Researcher: A phenylalanine sits among lysines and arginines on a helix of our target, the protein component of bacterial ribonuclease P. A 65-residue minibinder is designed to cover it.

The target sequence is MQVSEFCFPQKYKLKSSDDFRKVFAFRLKFSNAHLALYAMPNGFSFNRLGVAVGKINGNAVVRNRIKRLLREAFRLTREQHHHQGFDLVVVPKKGCLLEILVLQESFLKLTSQGMKFINDKKPR

The starting binder is QQNEYSDYERFYLIILILETEFGDEITDEIKKKLYKAFKRAVEKSKDFDKLLDPVFKELEKLLAQ

The two are predicted to dock like this:
């Protein structure tokens, strides 16, 4: 069992290609220079995360490092979203910087944008 | 924001899903064959929900060879 499994429990994980398909099919996207974030309401009181990395992001070592960095960013924000849960698929852009603080900040900004967008659409 | 995907974006996202699951098994040669399956599927429907399955099935066929 990898350390990442202990820090990233199964209940917070999007695992299947079908899970990713559903989020992409919802077509709610936010992006910046480093990441794209796709989001879909999931009906839970917590967010779930999938990290979608392609061969344009690098070899297997680089792709696994990106996954670790983004899972850590998710872990650090997990407790901030208690009211409405989203299934989140994060997609690192080609050439994204492999620096934890950069990716963490990008991820946090994008999740805040997504939450604000959804809250602004709710009828009062 | 909810934006309509272009066909390039649709294929990109499908390949991203498949590369996330299958990794380096998705060679450039396999990707060319998957694009052909994608083109056939998207001619029938641009609904993203209907595009993954035919491409996924083509990949499974190619990996079984």
């Amino acid at each position: 069992m990898q350390v990442s499994e202990f820090c990233f429990p199964q209940k917070y994980k999007l695992k299947s290609s079908d899970d990713f398909r559903k989020v992409f099919a919802f077509r709610l996207k936010f992006s910046n220079a480093h990441l794209a974030l796709y989001a879909m309401p999931n009906g839970f009181s917590f967010n779930r995360l999938g990290v979608a990395v392609g061969k344009i992001n690098g070899n297997a070592v680089v792709r696994n490092r990106i996954k670790r960095l983004l899972r850590e960013a998710f872990r650090l924000t997990r407790e901030q979203h208690h009211h409405q849960g989203f299934d989140l698929v994060v997609v690192p852009k080609k050439g994204c910087l492999l620096e934890i603080l950069v990716l963490q900040e990008s991820f946090l900004k994008l999740t805040s944008q997504g939450m604000k967008f959804i809250n602004d659409k709710k009828p009062r | 924001q909810q934006n309509e995907y272009s066909d390039y974006e649709r294929f990109y996202l499908i390949i991203l899903i498949l590369e996330t699951e299958f990794g380096d098994e998705i060679t450039d040669e396999i990707k060319k064959k998957l694009y052909k399956a994608f083109k056939r599927a998207v001619e029938k429907s641009k609904d993203f929900d209907k595009l993954l399955d035919p491409v996924f099935k083509e990949l499974e066929k190619l990996l079984a060879q």

How do they meet?

Modeller: Every structure and binding outcome here comes from a predictive model, and none is measured. That phenylalanine, the target's Phe24, is surrounded by binder Tyr5, Leu13, Ile17 and Phe48. The binder's N-terminal loop follows target Arg27 to Lys29, its first helix crosses to target Ala52 to Lys55, and its third helix lies against target Arg21.

Researcher: Take the start as the running best. How does a mutant with p.Glu19Met and p.Glu21Gln, both in the binder's first helix, compare?

Modeller: It ranks far worse. Glu19 originally rests against target Gly54 and Lys55, hydrogen bonding to the latter's backbone, while Glu21 hydrogen bonds to target Ser17. The mutant cannot be placed reliably, and this pair alone cannot show which mutation is responsible.

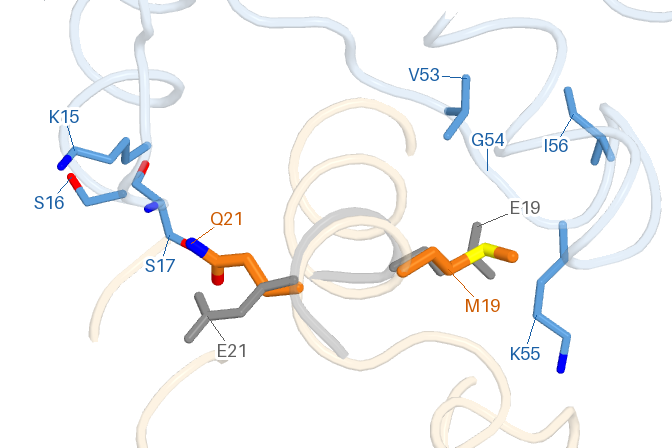
Mutations p.Glu19Met and p.Glu21Gln laid onto the earlier pose near target Ser17 and Lys55, with old side chains gray, new ones orange and target residues blue. The close-ups each come from a single predicted structure, whose polar contacts are dashed; the text follows the consensus of the predictions, so the two can differ.

Researcher: What about p.Glu4Gln in the N-terminal loop with p.Glu21Arg?

Modeller: The pair is predicted to be tolerated, with no real gain. Gln4 gives up the salt bridge to target Arg27, and Arg21 only grazes target Ser17. Binder Tyr5 also leaves target Phe24, and binder Arg10 nears the like charge of target Arg27. Neither glutamate appears essential.

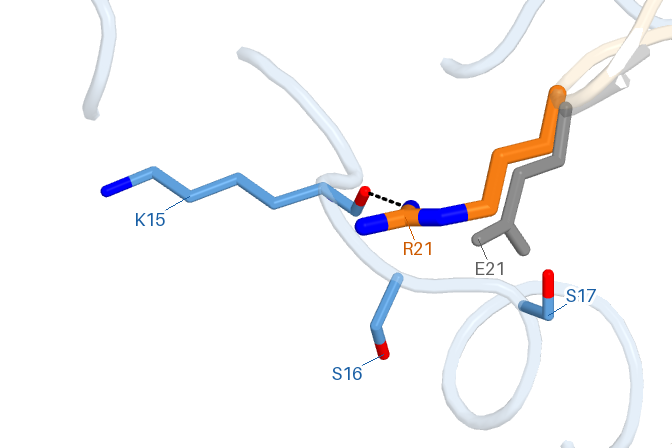
Mutation p.Glu21Arg beside target Lys15, Ser16 and Ser17.

Researcher: And the neighbours p.Glu19Lys and p.Thr20Leu?

Modeller: They are predicted to impair binding severely. Lys19 hardly reaches target Lys55. Thr20 had touched target Phe20 and Ala52 and hydrogen bonded to the backbone of target Val53; leucine has no hydroxyl and lies against target Ser17 and Phe20. Binder Asp24 and Ile26 lose their bonds to target Arg63 and Lys55, so this whole end seems to loosen.

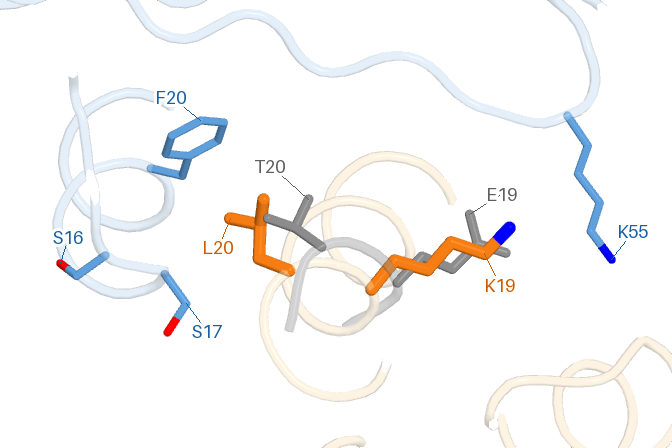
Mutations p.Glu19Lys and p.Thr20Leu near target Ser17, Phe20 and Lys55, with the old binder laid onto the new pose.

Researcher: How does p.Asp49Gln, in the third helix, fare?

Modeller: It is predicted to improve binding and becomes the running best. Asp49 formed a salt bridge with target Arg21. Gln49 makes a backbone hydrogen bond with that residue and touches target Ala25, while binder Asp53 takes over the salt bridge. The design plausibly benefits by gaining contact while keeping a charge partner for the arginine.

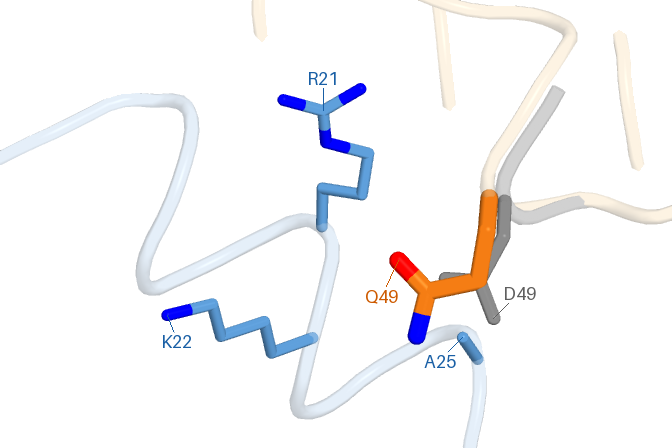
Mutation p.Asp49Gln beside target Arg21, Lys22 and Ala25.

Researcher: With Gln49 carried forward, what do p.Asn3His in the N-terminal loop and p.Leu52Tyr in the third helix do?

Modeller: The mutant ranks about level. Asn3 only brushed target Arg27, whereas His3 makes backbone hydrogen bonds there and leans on target Lys29. Tyr52 keeps leucine's contact with target Arg21 but not with target Ser17. Hydrogen bonds from binder Gln1, Glu21 and Gln49 disappear, so gains and losses may cancel.

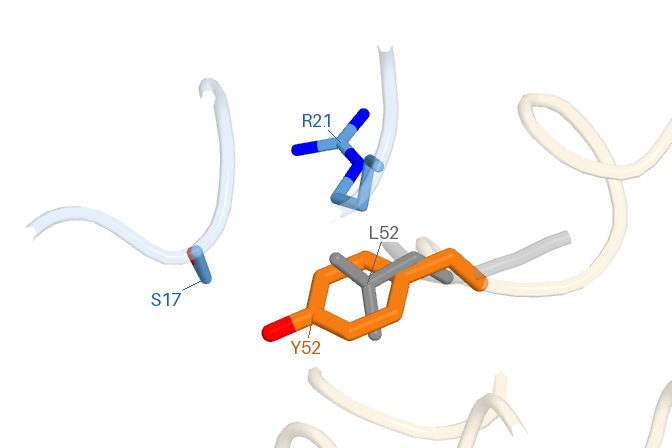
Mutation p.Leu52Tyr beside target Ser17 and Arg21.

Researcher: What about p.Gln1His, at the binder's tip?

Modeller: It is predicted to be neutral, so it is not kept. His1 preserves glutamine's backbone pairing with target Lys29 and its contact with target Phe30, adding a hydrogen bond to that lysine's backbone and contact with target Phe117. Extra contacts may count for little at a flexible chain end.

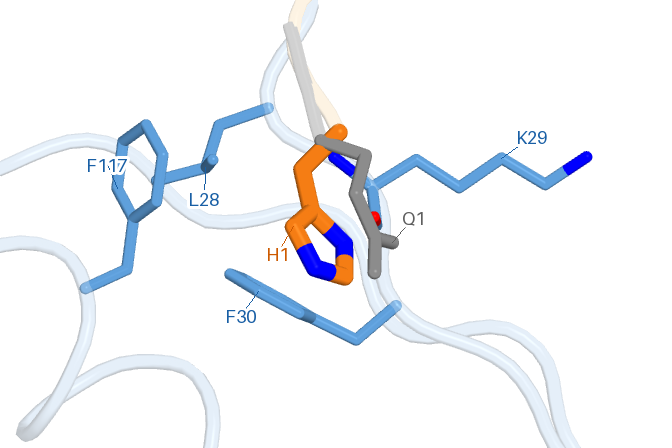
Mutation p.Gln1His among target Lys29, Phe30 and Phe117.

Researcher: And p.Glu19Met alone?

Modeller: By the model, it is much less likely to bind. Met19 still touches target Gly54 but loses target Lys55, including the backbone hydrogen bond. Binder Ile17 and Thr20 also lose contact with target Phe20 and Ala52, respectively. Methionine has similar length, so I infer that glutamate's polar end matters beside this basic stretch.

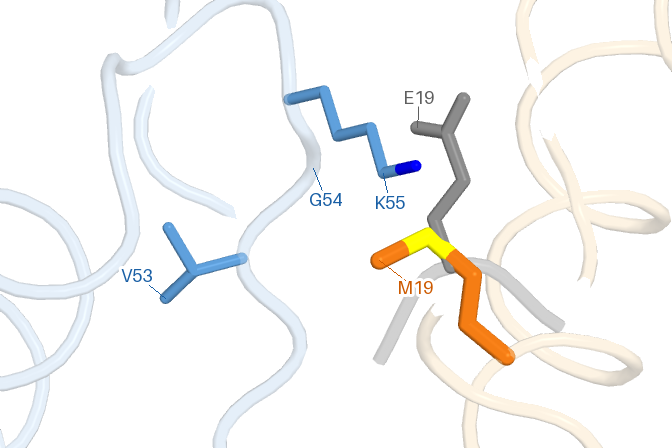
Mutation p.Glu19Met beside target Val53, Gly54 and Lys55.

Researcher: What happens one position along, with p.Thr20Ser?

Modeller: It underperforms badly in silico. Serine retains a hydroxyl, yet loses both target Ala52 and the hydrogen bond to target Val53, merely skimming target Phe20. Binder Leu16 and Glu19 lose contacts along the same stretch. Threonine's methyl group probably fills a small space and holds the hydroxyl in position.

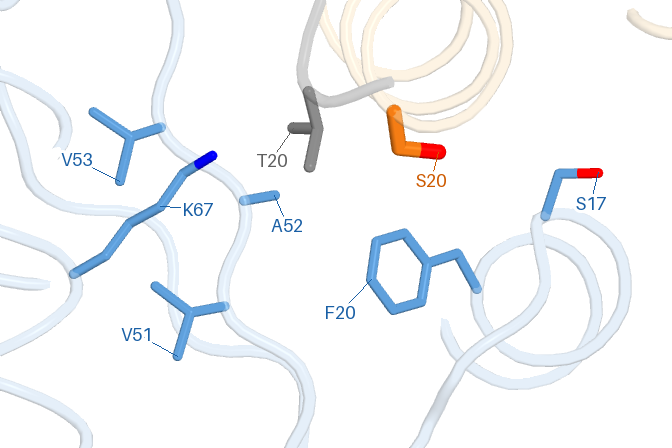
Mutation p.Thr20Ser near target Phe20, Ala52 and Val53.

Researcher: And p.Asn3His with p.Thr20Lys?

Modeller: This mutant ranks worse. His3 again engages target Arg27 and Lys29. Lys20 abandons target Ala52 and Val53 for Ser16, Phe20 and the backbone of Lys15, also on the target. Binder Leu16 slips off target Val53, and Glu19 off target Gly54. That resembles the other Thr20 replacements, making lysine the likelier cause, though it is not isolated.

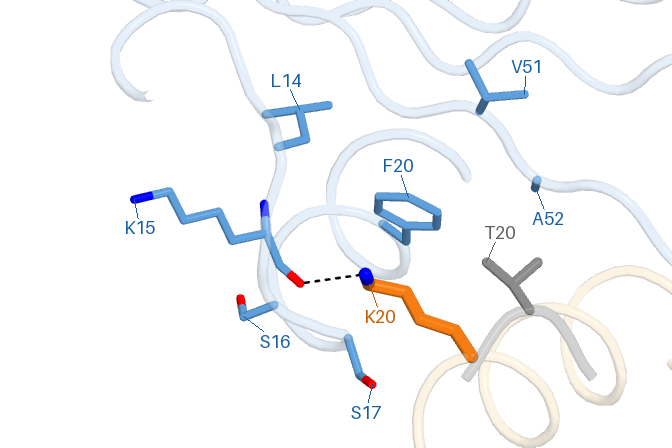
Mutation p.Thr20Lys near target Lys15, Ser16, Phe20 and Ala52.

Researcher: How about p.Leu13Tyr, earlier in the first helix?

Modeller: It is predicted to be very damaging. Tyr13 keeps leucine's contacts with target Phe24 and Tyr38 and even hydrogen bonds to the latter, so local contacts do not explain it. The larger ring may shift the binder, since Gln1 loses its pairing with target Lys29 and Asp53 its salt bridge with target Arg21.

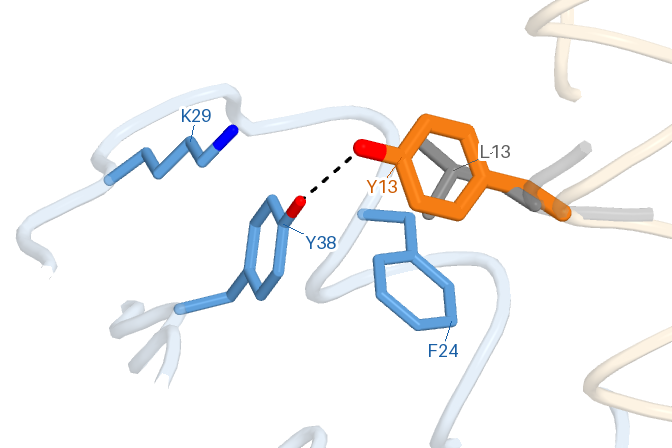
Mutation p.Leu13Tyr beside target Phe24, Lys29 and Tyr38.

Researcher: What if two aromatic residues trade types, with p.Tyr12Phe and p.Phe48Tyr?

Modeller: The mutant ranks much worse. Tyr12 was marginally in touch with target Val91, and Phe12 has no lasting contact. Tyr48 keeps target Phe24 and Ala25 but loses target Arg21, while binder Gln49 and Leu52 each shed contact too. The added hydroxyl may unsettle the third helix, but either mutation could be responsible.

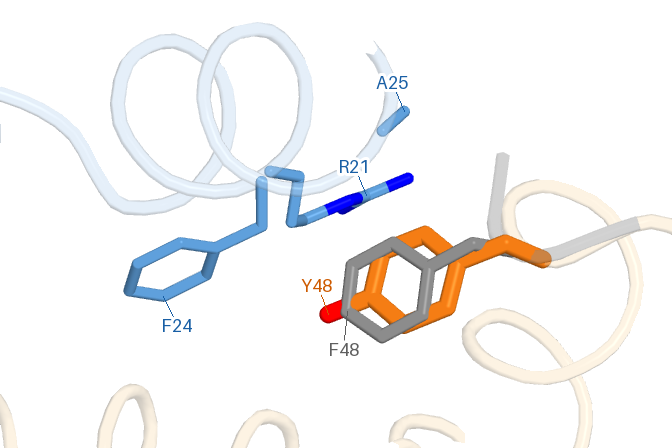
Mutation p.Phe48Tyr beside target Arg21, Phe24 and Ala25.

Researcher: And p.Gly23Arg, in the loop after the first helix, with p.Leu52Gly?

Modeller: Together they are predicted to impair binding greatly. The binder sits differently, and neither new residue holds on to the target. Gly23 lay just within reach of target Lys55 and Arg63, where arginine could be repelled. Leu52 covered target Ser17 and Arg21; glycine removes that cover and tends to destabilize helices.

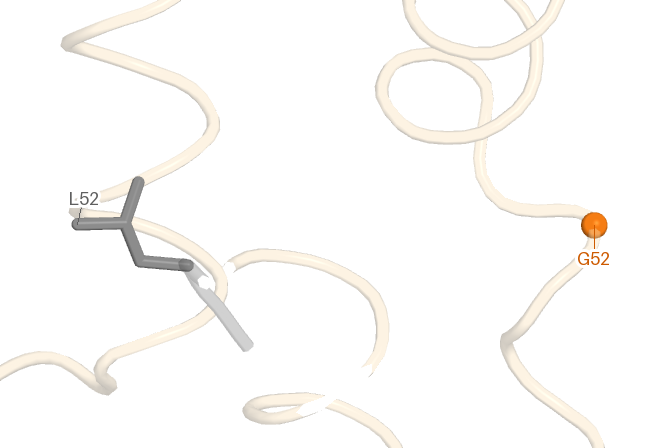
Mutation p.Leu52Gly with the old binder laid onto the new pose and no target residue near enough to draw.

Researcher: What comes of p.Leu13Ile with p.Gln49Lys?

Modeller: The mutant underperforms in silico. Ile13 touches target Phe24 but no longer target Tyr38. Lys49 lies against target Arg21 without glutamine's hydrogen bond or its contact with target Ala25. Binder Asp53 loses its salt bridge, and Phe48 leaves target Phe24. Altered branching and a positive charge beside arginine are both plausible causes.

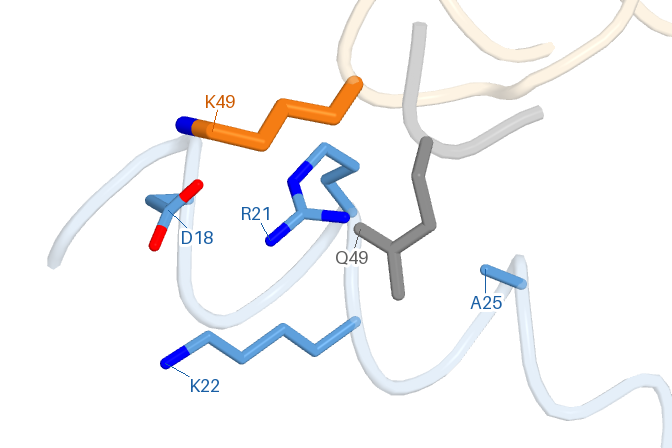
Mutation p.Gln49Lys near target Asp18, Arg21 and Ala25.

Researcher: And p.Tyr12Glu by itself?

Modeller: It is far less likely to bind, by the model, which finds no dependable placement. Tyrosine's faint contact with target Val91 does not explain so large an effect. The ring may support the binder's own fold, or a charge may be unwelcome there.

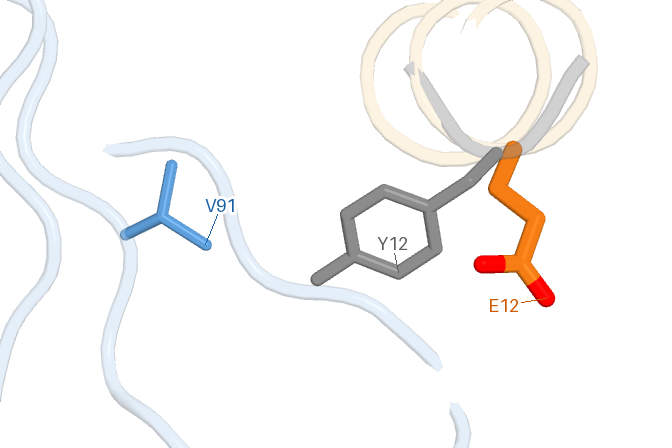
Mutation p.Tyr12Glu laid onto the earlier pose near target Val91.

Researcher: What about p.Leu16Lys, a helical turn further on?

Modeller: It is predicted to be severely damaging, and the binder's position becomes uncertain. Leu16 nestles against target Ala52, Val53 and Val91. Lysine would bring a charge into that nonpolar patch, which probably cannot compensate for the water it displaces.

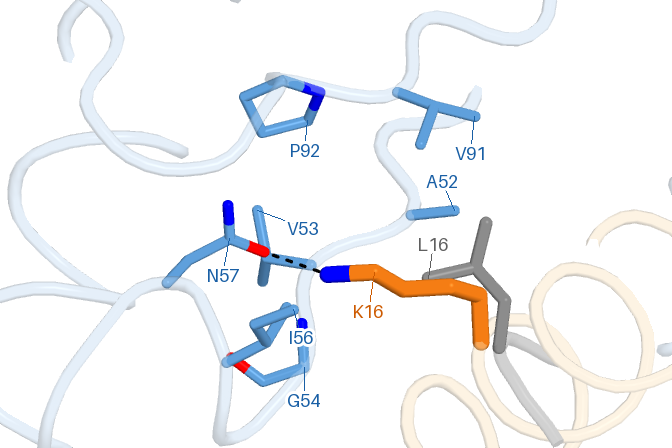
Mutation p.Leu16Lys near target Ala52, Val53 and Val91.

Researcher: How do p.Gln1Arg and p.Phe48Leu fare together?

Modeller: They rank far worse, with no trustworthy arrangement of the complex. Gln1 paired with the backbone of target Lys29, and Phe48 spanned target Arg21, Phe24 and Ala25. Arginine may be repelled by the lysine, and leucine may underfill the ring's space; the effects cannot be separated.

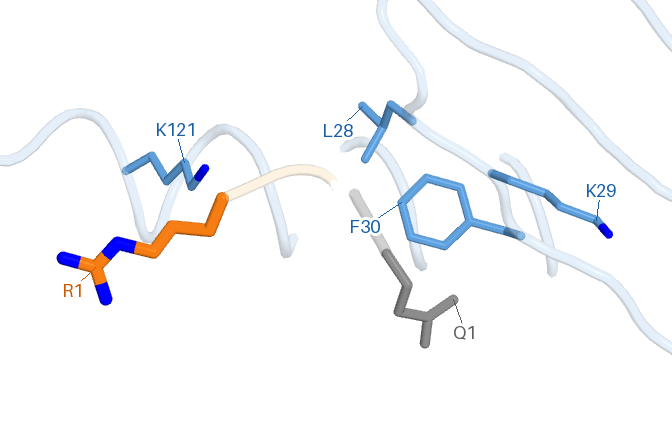
Mutation p.Gln1Arg laid onto the earlier pose near target Lys29, Phe30 and Lys121.

Researcher: And p.Gln1Arg with p.Ile26Leu, in the loop after the first helix?

Modeller: This mutant underperforms heavily in silico. Arg1 leaves target Lys29 and Phe30, and Leu26 loses isoleucine's backbone hydrogen bond with target Lys55. Binder Leu16 and Glu19 also lose contacts along target Val53 to Lys55. Both mutants containing Arg1 fare poorly, but each has another mutation that could account for it.

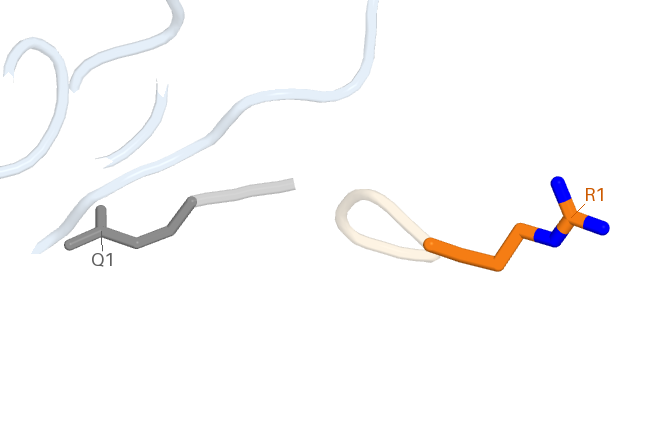
Mutation p.Gln1Arg with the old binder laid onto the new pose and no target residue near enough to draw.

Researcher: What about p.Asn3His with p.Glu21Lys?

Modeller: The pair is predicted to be advantageous, and both join Gln49 in the running best. His3 replaces asparagine's glancing contact with backbone hydrogen bonds to target Arg27 and contact with target Lys29. Lys21 gives up the hydrogen bond to target Ser17; binder Gln1 loses its backbone pairing, and Leu13 leaves target Tyr38. His3 supplies the visible gain, but brought no improvement with other partners, so neither mutation gets sole credit.

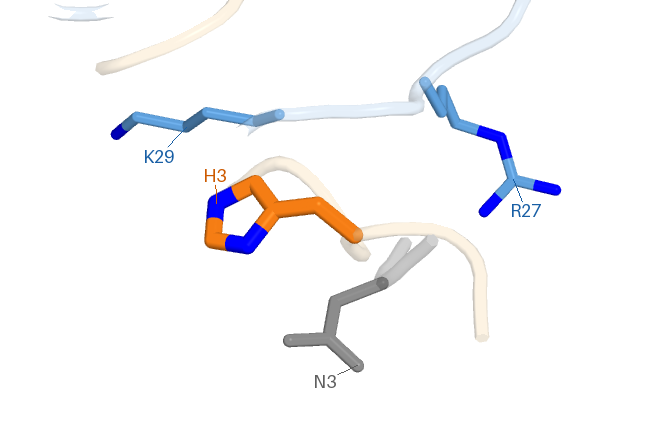
Mutation p.Asn3His beside target Arg27 and Lys29.

Researcher: How does p.Glu19Met do in that background?

Modeller: It is predicted to impair binding sharply, and no reliable pose emerges. Glu19 still held target Gly54 and Lys55 in the running best, and the changes elsewhere apparently cannot substitute for its polar end.

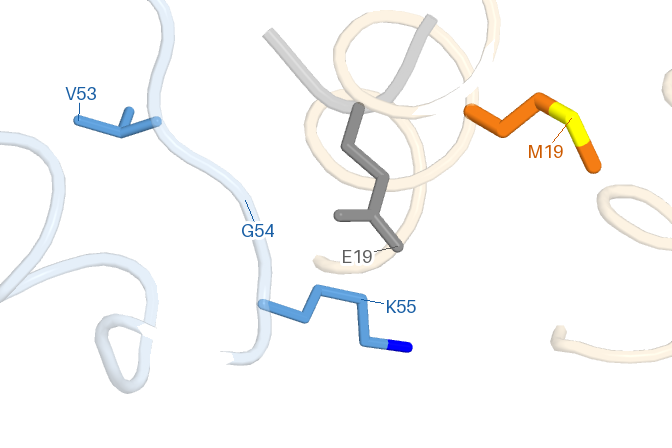
Mutation p.Glu19Met laid onto the earlier pose beside target Val53, Gly54 and Lys55.

Researcher: Which design is best overall?

Modeller: The one carrying p.Asn3His, p.Glu21Lys and p.Asp49Gln. It ranks better than the start, and its interface is predicted with confidence.

Its sequence is QQHEYSDYERFYLIILILETKFGDEITDEIKKKLYKAFKRAVEKSKDFQKLLDPVFKELEKLLAQ

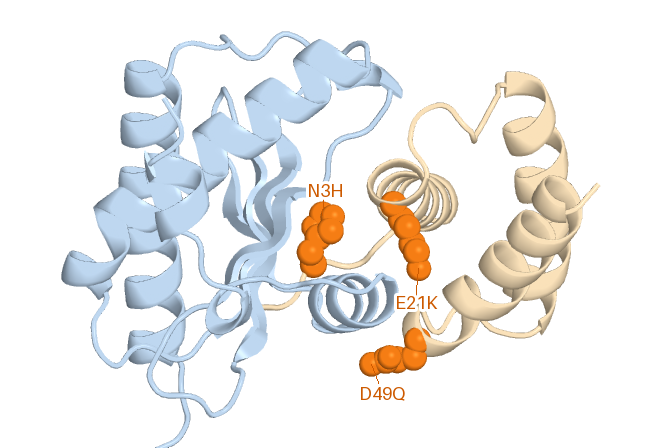
The final complex, with the target pale blue, the binder pale orange and side chains that differ from the start as orange spheres.

Researcher: So what does this target want from a binder?

Modeller: The predictions favor nonpolar cover around the target's Phe24, supplied by binder Tyr5, Leu13, Ile17 and Phe48, with Leu16 on the target's Ala52, Val53 and Val91. Beside these, they favor precise polar contacts to the target's backbone: an acidic Glu19 at target Lys55 and a small, branched Thr20 at target Val53. They also favor keeping Tyr12, although it makes little contact.

Around target Arg21, the preferred arrangement is a neutral, polar Gln49, an acidic Asp53 and a substantial side chain at binder position 52. The edges allow more variety: His3 along target Arg27 and Lys29 is favored together with Lys21, even though the target is itself basic.

The predictions argue against a charge at binder position 12 or 16, a bulky ring at 13, and the tested replacements of Glu19 and Thr20. Arginine at position 1 and changes to Phe48 are suspect, though seen only in pairs. New contacts at the edge do not rescue the mutants that lose their hold on the target's Ala52 to Lys55, so preserving that hold comes first.